# Fitting a minibinder to the thioesterase PaaI

The target is hydroxyphenylacetyl-CoA thioesterase PaaI from Actinomycetes, or possibly one domain of it. The site is a surface of strands and adjoining loops, where valines and threonines lie among arginines and acidic residues.

Target sequence: MWADDRASAGLGIECLDVRHEDGLGAATARMPVTESMVNGHDICHGGFIFALADSAFALACNAGGSLTVAATCDISFVTAARRDDVLVAVARERTTYGRNGITDVTVTRQSDGAVIAEFRGRSRSVGAPTAARTSAPALECRPGSHRPDGDH

Starting binder sequence: SVEGMTAAELSSALKAKAREVKDRVKGAGEEEKYRLYIEQAEFVSDRYSYARDNGLTVEIGKLN

Co-folded model of the target and the binder:
Amino acid sequence: MWADDRASAGLGIECLDVRHEDGLGAATARMPVTESMVNGHDICHGGFIFALADSAFALACNAGGSLTVAATCDISFVTAARRDDVLVAVARERTTYGRNGITDVTVTRQSDGAVIAEFRGRSRSVGAPTAARTSAPALECRPGSHRPDGDH
Amino acid sequence: SVEGMTAAELSSALKAKAREVKDRVKGAGEEEKYRLYIEQAEFVSDRYSYARDNGLTVEIGKLN
Repeated sequence: MWADDRASAGLGIECLDVRHEDGLGAATARMPVTESMVNGHDICHGGFIFALADSAFALACNAGGSLTVAATCDISFVTAARRDDVLVAVARERTTYGRNGITDVTVTRQSDGAVIAEFRGRSRSVGAPTAARTSAPALECRPGSHRPDGDH
Repeated sequence: SVEGMTAAELSSALKAKAREVKDRVKGAGEEEKYRLYIEQAEFVSDRYSYARDNGLTVEIGKLN
């Protein structure tokens, strides 16, 4: 899934971690705020923050191996992000019930830990679980997907 | 653990973690900075979620 996410890669969104523990997915992703993402006051447009949160959400809800899509989501923008900020999204599935799941994503600024946004996504599994038939491993980010010399 | 923490204790913990990470990233190599920044983001996520679930208001803007 992540390897084919051209939209996330095009925005500079990097998967840092994906886990599936006790039946719940989690993921961490990161995005630098570039000049192309800000308005004339160097404030990051919320659509890019949403894209980061949505990417982390997708990683978390797909971590168990079942094809899972977004049904609804909402976001609250708490603190403005600015050019050159690095944003970190932590996604945690809170619960699943049948084919449905609820995932919270907290977006923070790397430099000071400030909360930039809070996101809740509701998901629906639409495919047969690959892991249920073969015990396939959960989704993983590539180890060291953020490397100083290779990923800039 | 966050169980039983007051809003003031949560806000203080968030500020302290941000200061700790800022200090520890000085002189750290890139992989250690990476790990520290993930640690900070997870620390904030856990405490913000707890505060929201329990109706607590915490400092969530600029923390240091």

The 64-residue binder meets this surface with its second helix and its C-terminal loop. All structures and binding outcomes here are computed predictions, not laboratory measurements. Each step makes one substitution in the template, meaning the best binder so far.

## The binder's tail and the centre of helix 2

Problem 1. The binder's terminal Asn64 rests against target Asp112. Is Asn64Phe predicted to improve or worsen binding?

Solution. It is predicted to worsen it, so the starting design remains the template. The variant has no reliable placement on the target. A phenyl ring may be a poor neighbour for a charged carboxylate.

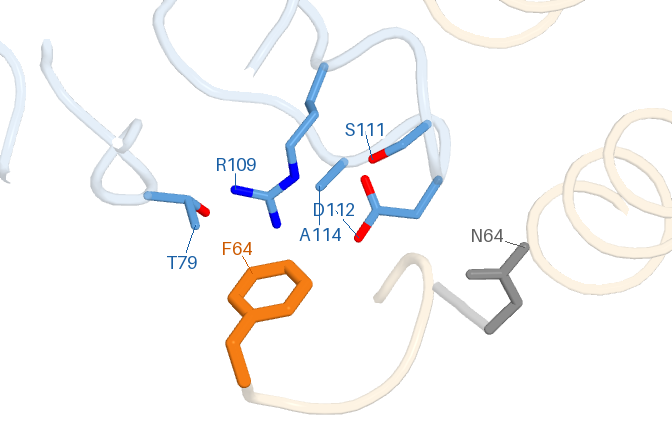
Asn64Phe laid onto the earlier pose, with the old side chain in gray, the new one in orange, and target residues including Ser111, Asp112 and Ala114 in blue. Only one of the repeated predictions is pictured each time, with dashes for its possible hydrogen bonds; a bond that most other predictions lack is treated as absent in the text.

Problem 2. Binder Ser45, in helix 2, touches target Val90. Before Ser45Tyr goes on an order sheet, should we expect it to hurt binding?

Solution. No, it is predicted to help, and Tyr45 joins the template. The ring reaches target Val90, Arg92, Asp104 and Thr106, probably covering surface that serine leaves open. Binder Glu42 also loses an unfavourable close approach to target Asp17.

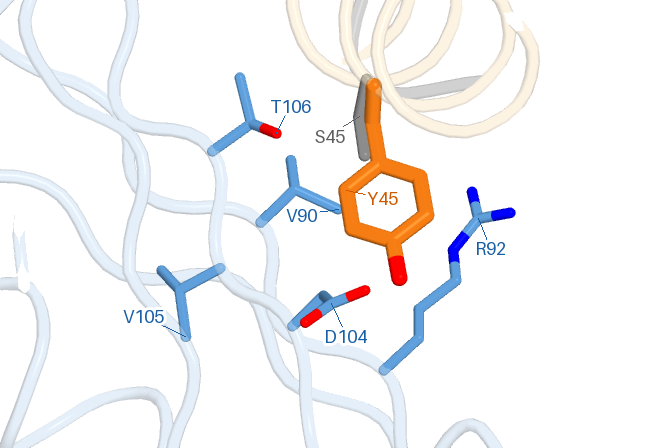
Ser45Tyr with target Val90, Arg92, Asp104 and Thr106.

Problem 3. Binder Tyr45 now lies across that patch. Does Tyr45Leu retain, exceed or fall short of the template's predicted binding?

Solution. It falls far short in the prediction, and tyrosine stays. No dependable bound arrangement emerges. Hydrophobicity alone seems insufficient, perhaps because branched leucine cannot lie across the strands as a flat ring can.

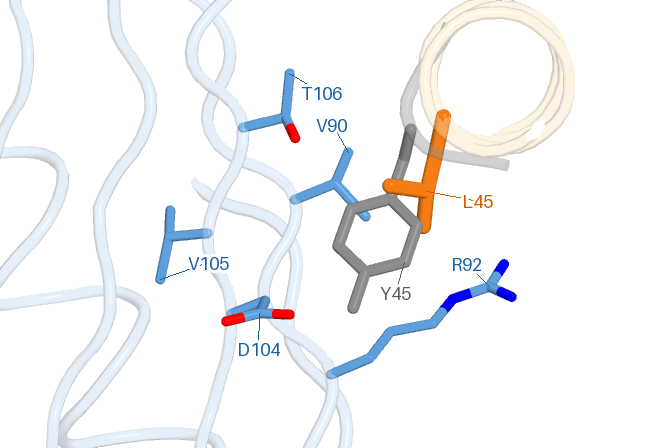
Tyr45Leu with target Val90, Arg92, Asp104 and Thr106.

Problem 4. Tyr45Phe removes only the hydroxyl from the binder's ring on the same patch. What is the expected outcome?

Solution. Binding is likely comparable, and the template keeps tyrosine. Phenylalanine meets the same target residues, suggesting that the ring does most of the work.

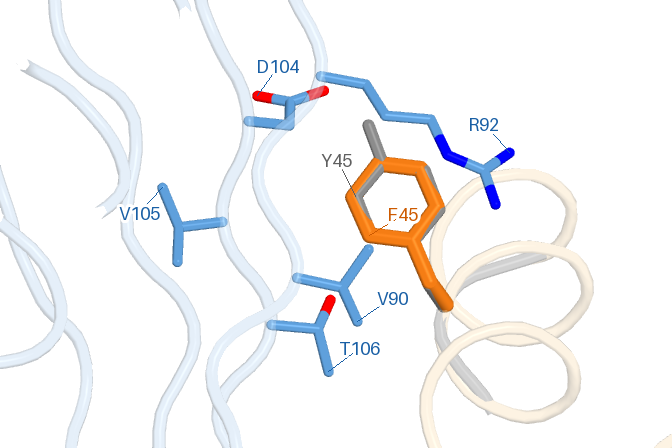
Tyr45Phe with target Val90, Arg92, Asp104 and Thr106.

## Glutamates along helix 2

Problem 5. Binder Glu30, early in helix 2, has no lasting contact with the target. Does Glu30His improve or worsen modelled binding?

Solution. Modelled binding worsens, so Glu30 stays. Histidine makes no steady contact either, which leaves the loss unexplained by the interface.

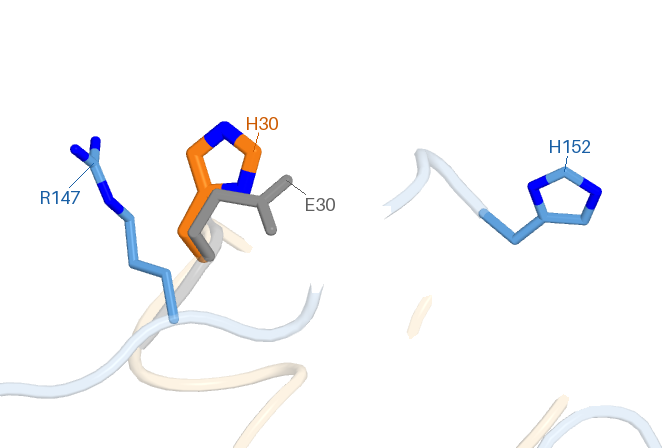
Glu30His with target Arg147 and His152.

Problem 6. Binder Glu42 only grazes target Arg19, Thr28, Val90 and Arg92. Would you expect Glu42Ser to hurt binding?

Solution. Yes, predicted binding suffers greatly, and the substitution is dropped. The variant cannot be placed with confidence. Serine gives up both length and negative charge, either of which could matter near the arginines.

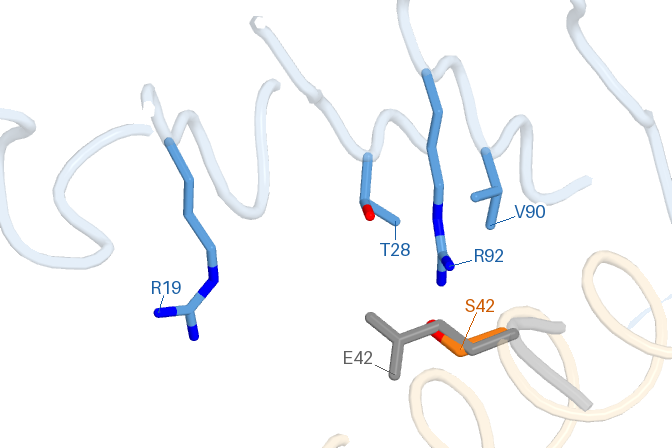
Glu42Ser with target Arg19, Thr28, Val90 and Arg92.

Problem 7. Glu42Gln keeps the binder side chain's size beside those same target residues but removes its charge. Does it retain, exceed or fall short of the template's computed binding?

Solution. Computed binding falls far short, so Glu42 remains. Glutamine still brushes target Thr28, Val90 and Arg92, but no longer Arg19. Taken with serine, this points to charge, which can attract the arginines even without tight packing.

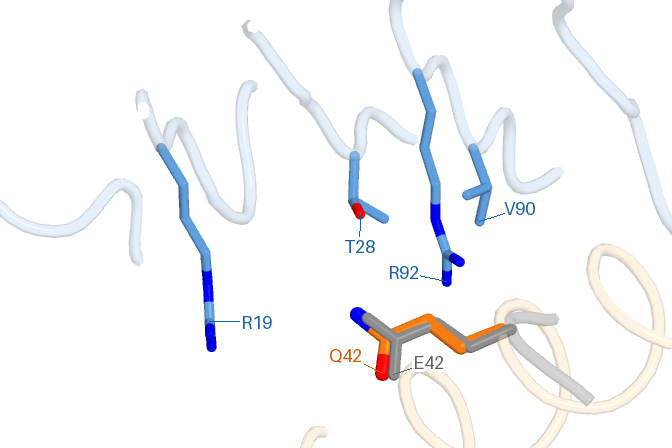
Glu42Gln with target Arg19, Thr28, Val90 and Arg92.

## The binder's loop and the helix face

Problem 8. Ile60, in the binder's loop, makes light contact with target Val115. What outcome do you expect from Ile60Asn?

Solution. Binding is likely improved, and Asn60 enters the template. It hydrogen bonds to target Thr79 and the backbone of Val115, and packs against Ala114 and Val115. An amide can use polar partners that isoleucine cannot, which plausibly explains the gain.

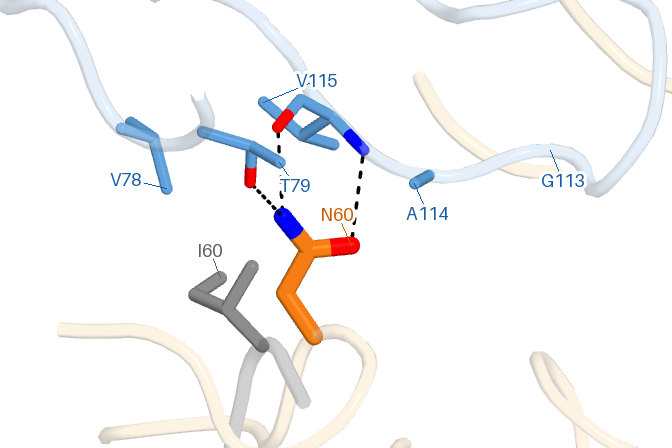
Ile60Asn with target Thr79, Ala114 and Val115.

Problem 9. Binder Ala41, in helix 2, sits against target Val88. Is Ala41Tyr predicted to strengthen or weaken binding?

Solution. It is predicted to weaken it severely, and alanine stays. The binder's position becomes uncertain. The helix probably lies too close to the strands here to admit a ring.

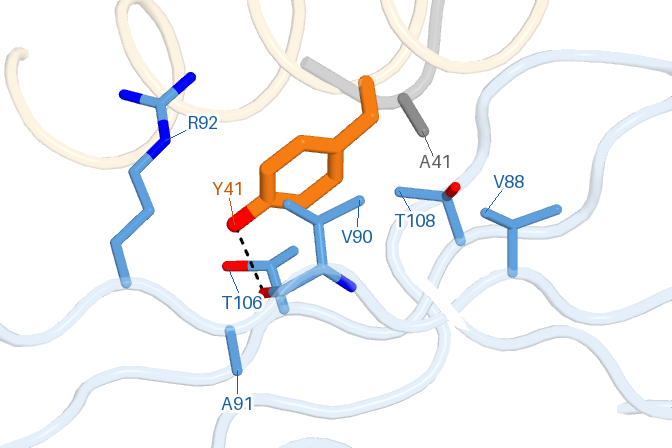
Ala41Tyr with target Val88, Val90, Thr106 and Thr108.

Problem 10. One turn along, binder Val44 packs against target Thr108. Before ordering Val44Leu, should we expect it to harm binding?

Solution. Yes, the predicted loss is large, so Val44 is kept. No trustworthy complex emerges. Leucine is only one carbon larger, but its longer reach and different branching may overfill a snug space.

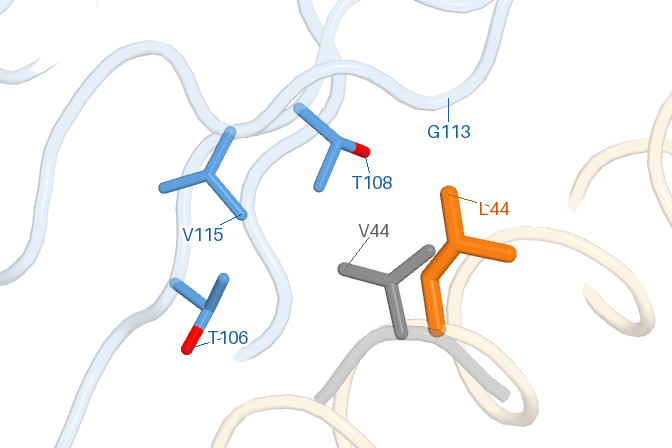
Val44Leu with target Thr106, Thr108, Gly113 and Val115.

Problem 11. Binder Tyr37, also in helix 2, leans on target Gln110. Does Tyr37Arg match, exceed or fall short of the template's modelled binding?

Solution. Modelled binding falls far short, and Tyr37 stays. Arginine packs against and hydrogen bonds to target Gln110, but comes close to target Arg30. Binder Gln40 loses its contacts with target Gln110 and Gly113, and binder Asn60 loses its bond to target Thr79. Repulsion between the arginines may unsettle the wider interface.

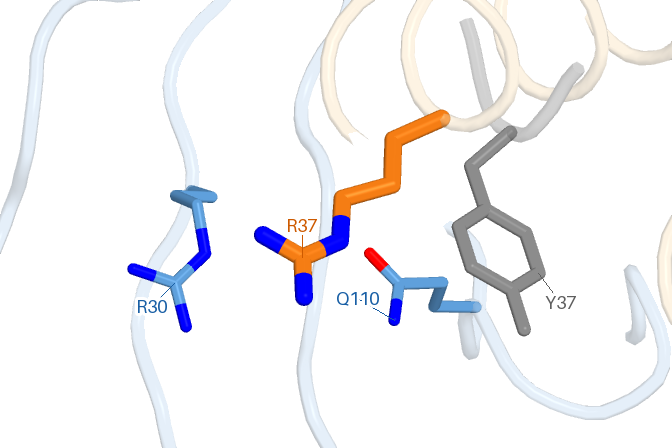
Tyr37Arg with target Arg30 and Gln110.

## Around the target's arginines

Problem 12. Binder Arg52, late in helix 2, forms salt bridges with target Asp104 and Glu118 while lying near target Arg94 and Arg120. What is the expected outcome of Arg52Gln?

Solution. Binding is likely comparable, and the template keeps Arg52. Glutamine merely grazes target Glu118. Attraction and repulsion disappear together, and may roughly cancel.

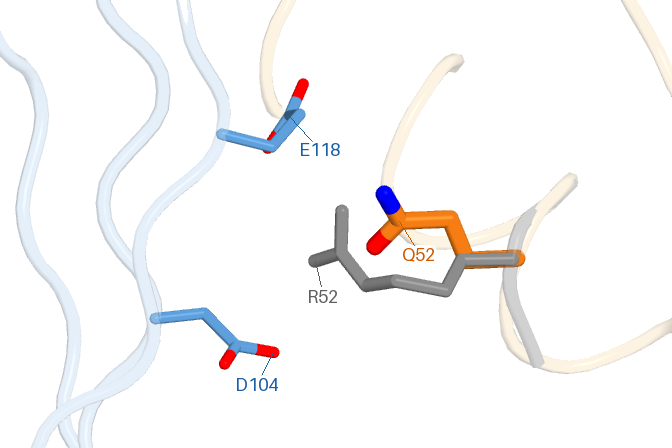
Arg52Gln with target Asp104 and Glu118.

Problem 13. Binder Tyr34, in helix 2, packs against target Leu16 and Arg147 and hydrogen bonds to the Leu16 backbone. Does Tyr34Asp improve or worsen predicted binding?

Solution. Predicted binding improves, and Asp34 is carried forward. It trades the ring's contacts for a salt bridge with target Arg30. Meanwhile, binder Asn60 loses its hydrogen bonds and its packing against target Ala114, so the charge pairing apparently outweighs these losses.

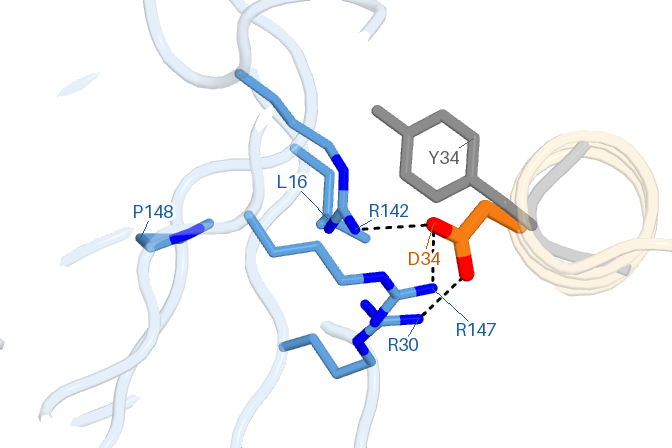
Tyr34Asp with target Leu16, Arg30 and Arg147.

Problem 14. In this new template, binder Tyr45 still covers target Val90, Arg92, Asp104 and Thr106. Should we expect Tyr45Phe to hurt binding now?

Solution. No, it is again predicted to be essentially neutral, and Tyr45 stays. The packing partners are unchanged, further suggesting that the hydroxyl is dispensable.

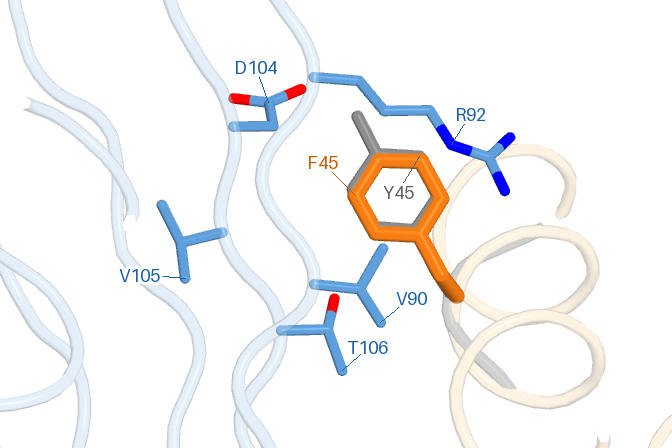
Tyr45Phe beside target Val90, Arg92, Asp104 and Thr106.

## From the periphery to the loop and helix

Problem 15. Binder Glu31, early in helix 2, has no consistent partner on the target. Does Glu31Leu retain, exceed or fall short of the template's computed binding?

Solution. Computed binding is retained, and the template is unchanged. Leucine also finds no steady partner, which fits a position outside the interface.

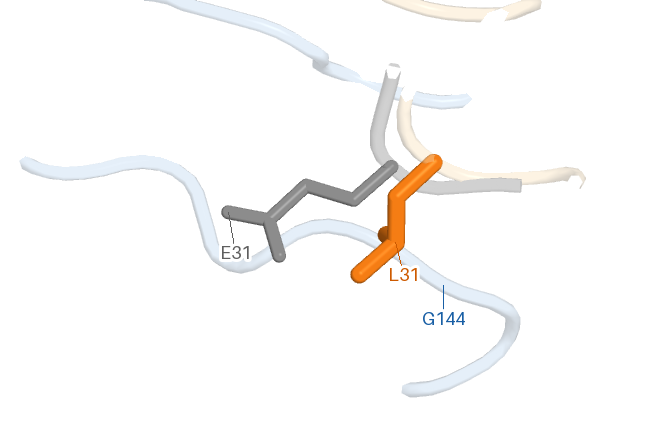
Glu31Leu with target Gly144.

Problem 16. Ser1, in the loop at the binder's N terminus, makes no persistent target contact. What outcome do you expect from Ser1Asp?

Solution. Binding is likely comparable, so Ser1 remains. Aspartate gains no contact, and its charge is probably too distant to matter.

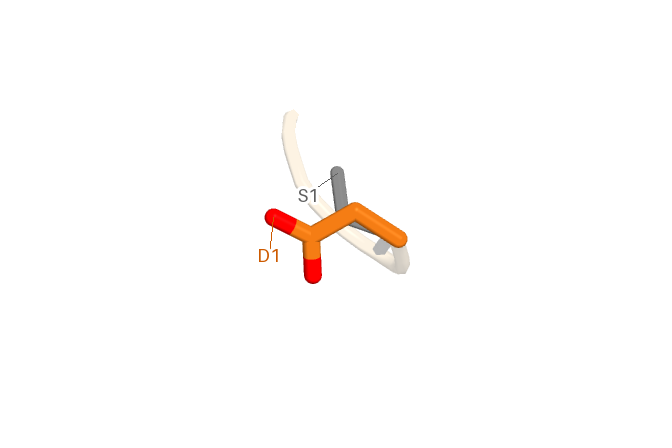
Ser1Asp, with no target residue close enough to draw.

Problem 17. Gly61, in the binder's C-terminal loop, brushes target Val78 and Thr79. Is Gly61Pro predicted to improve or worsen binding?

Solution. It is predicted to improve it, and Pro61 joins the template. Proline only skims target Asp112, Gly113 and Ala114, but binder Asn60 regains its packing against target Ala114 and its hydrogen bonds to Thr79 and the Val115 backbone. Proline restricts the backbone, so it may hold its neighbour in a useful position.

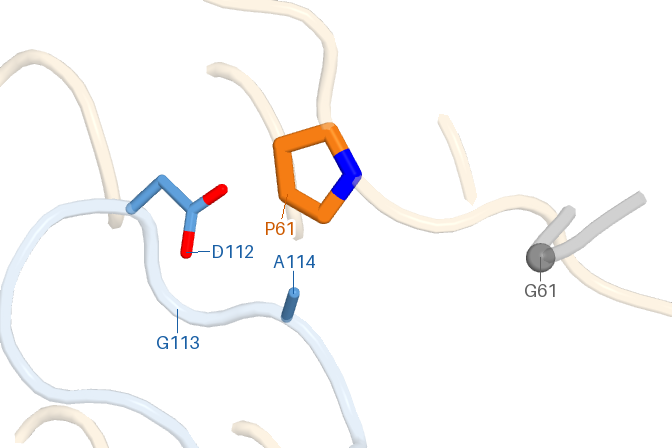
Gly61Pro, with the old binder laid onto the new pose, beside target Asp112, Gly113 and Ala114.

Problem 18. Back in helix 2, binder Ala41 still rests on target Val88. Would you expect Ala41Leu to hurt binding?

Solution. Yes, predicted binding suffers greatly, and Ala41 stays. As with tyrosine, the variant finds no convincing placement, suggesting that there is little room here for bulk, whether aromatic or aliphatic.

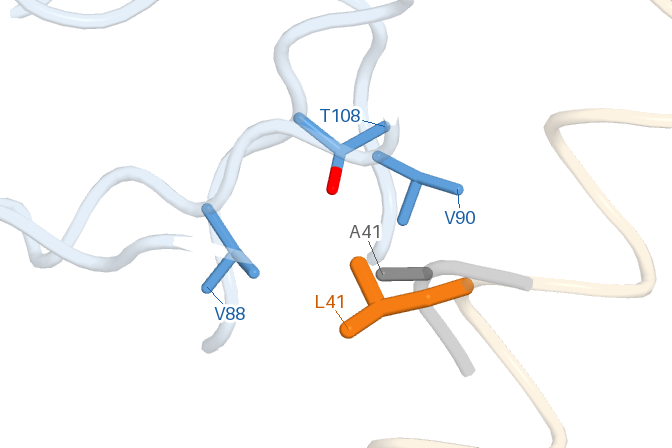
Ala41Leu with target Val88, Val90 and Thr108.

## The whole interface

The best design carries Tyr34Asp, Ser45Tyr, Ile60Asn and Gly61Pro. Its predicted binding is far better than that of the start, and its interface is modelled with confidence.

Final binder sequence: SVEGMTAAELSSALKAKAREVKDRVKGAGEEEKDRLYIEQAEFVYDRYSYARDNGLTVENPKLN

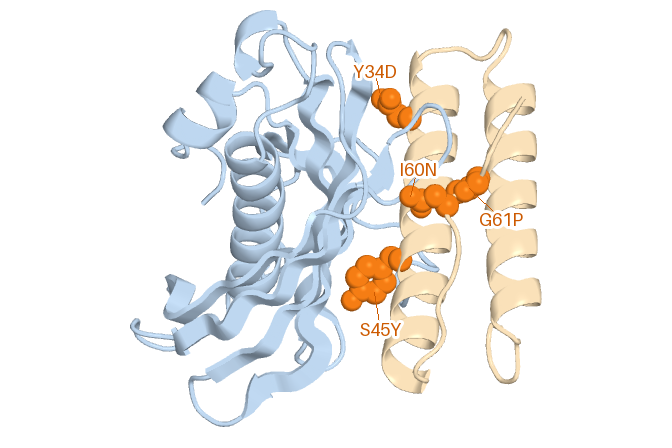
The final complex, with the target in pale blue, the binder in pale orange, and side chains that differ from the start as orange spheres.

The predictions favor a helix fitted closely to the target's strands. Binder position 45 calls for an aromatic ring, tyrosine or phenylalanine, over target Val90, Arg92, Asp104 and Thr106. Beside it, small side chains fare best: binder Ala41 against target Val88, and binder Val44 against target Thr108. Binder Tyr37 suits target Gln110.

Around this centre, the predictions favor acids facing the target's arginines, with binder Asp34 paired to Arg30 and binder Glu42 near Arg19 and Arg92. Binder Asp46 and Asp53 follow the same pattern with target Arg92 and Arg94, although neither is tested. In the binder's loop, the preferred combination is asparagine at 60, hydrogen bonding to target Thr79 and the Val115 backbone, followed by proline at 61.

The largest predicted losses, and so the changes to avoid in the binder, come from added bulk at 41 or 44, leucine at 45, loss of the charge at 42, and arginine at 37. Phenylalanine at 64 and histidine at 30 are also disfavored, while the substitutions tried at 1, 31 and 52 make little predicted difference.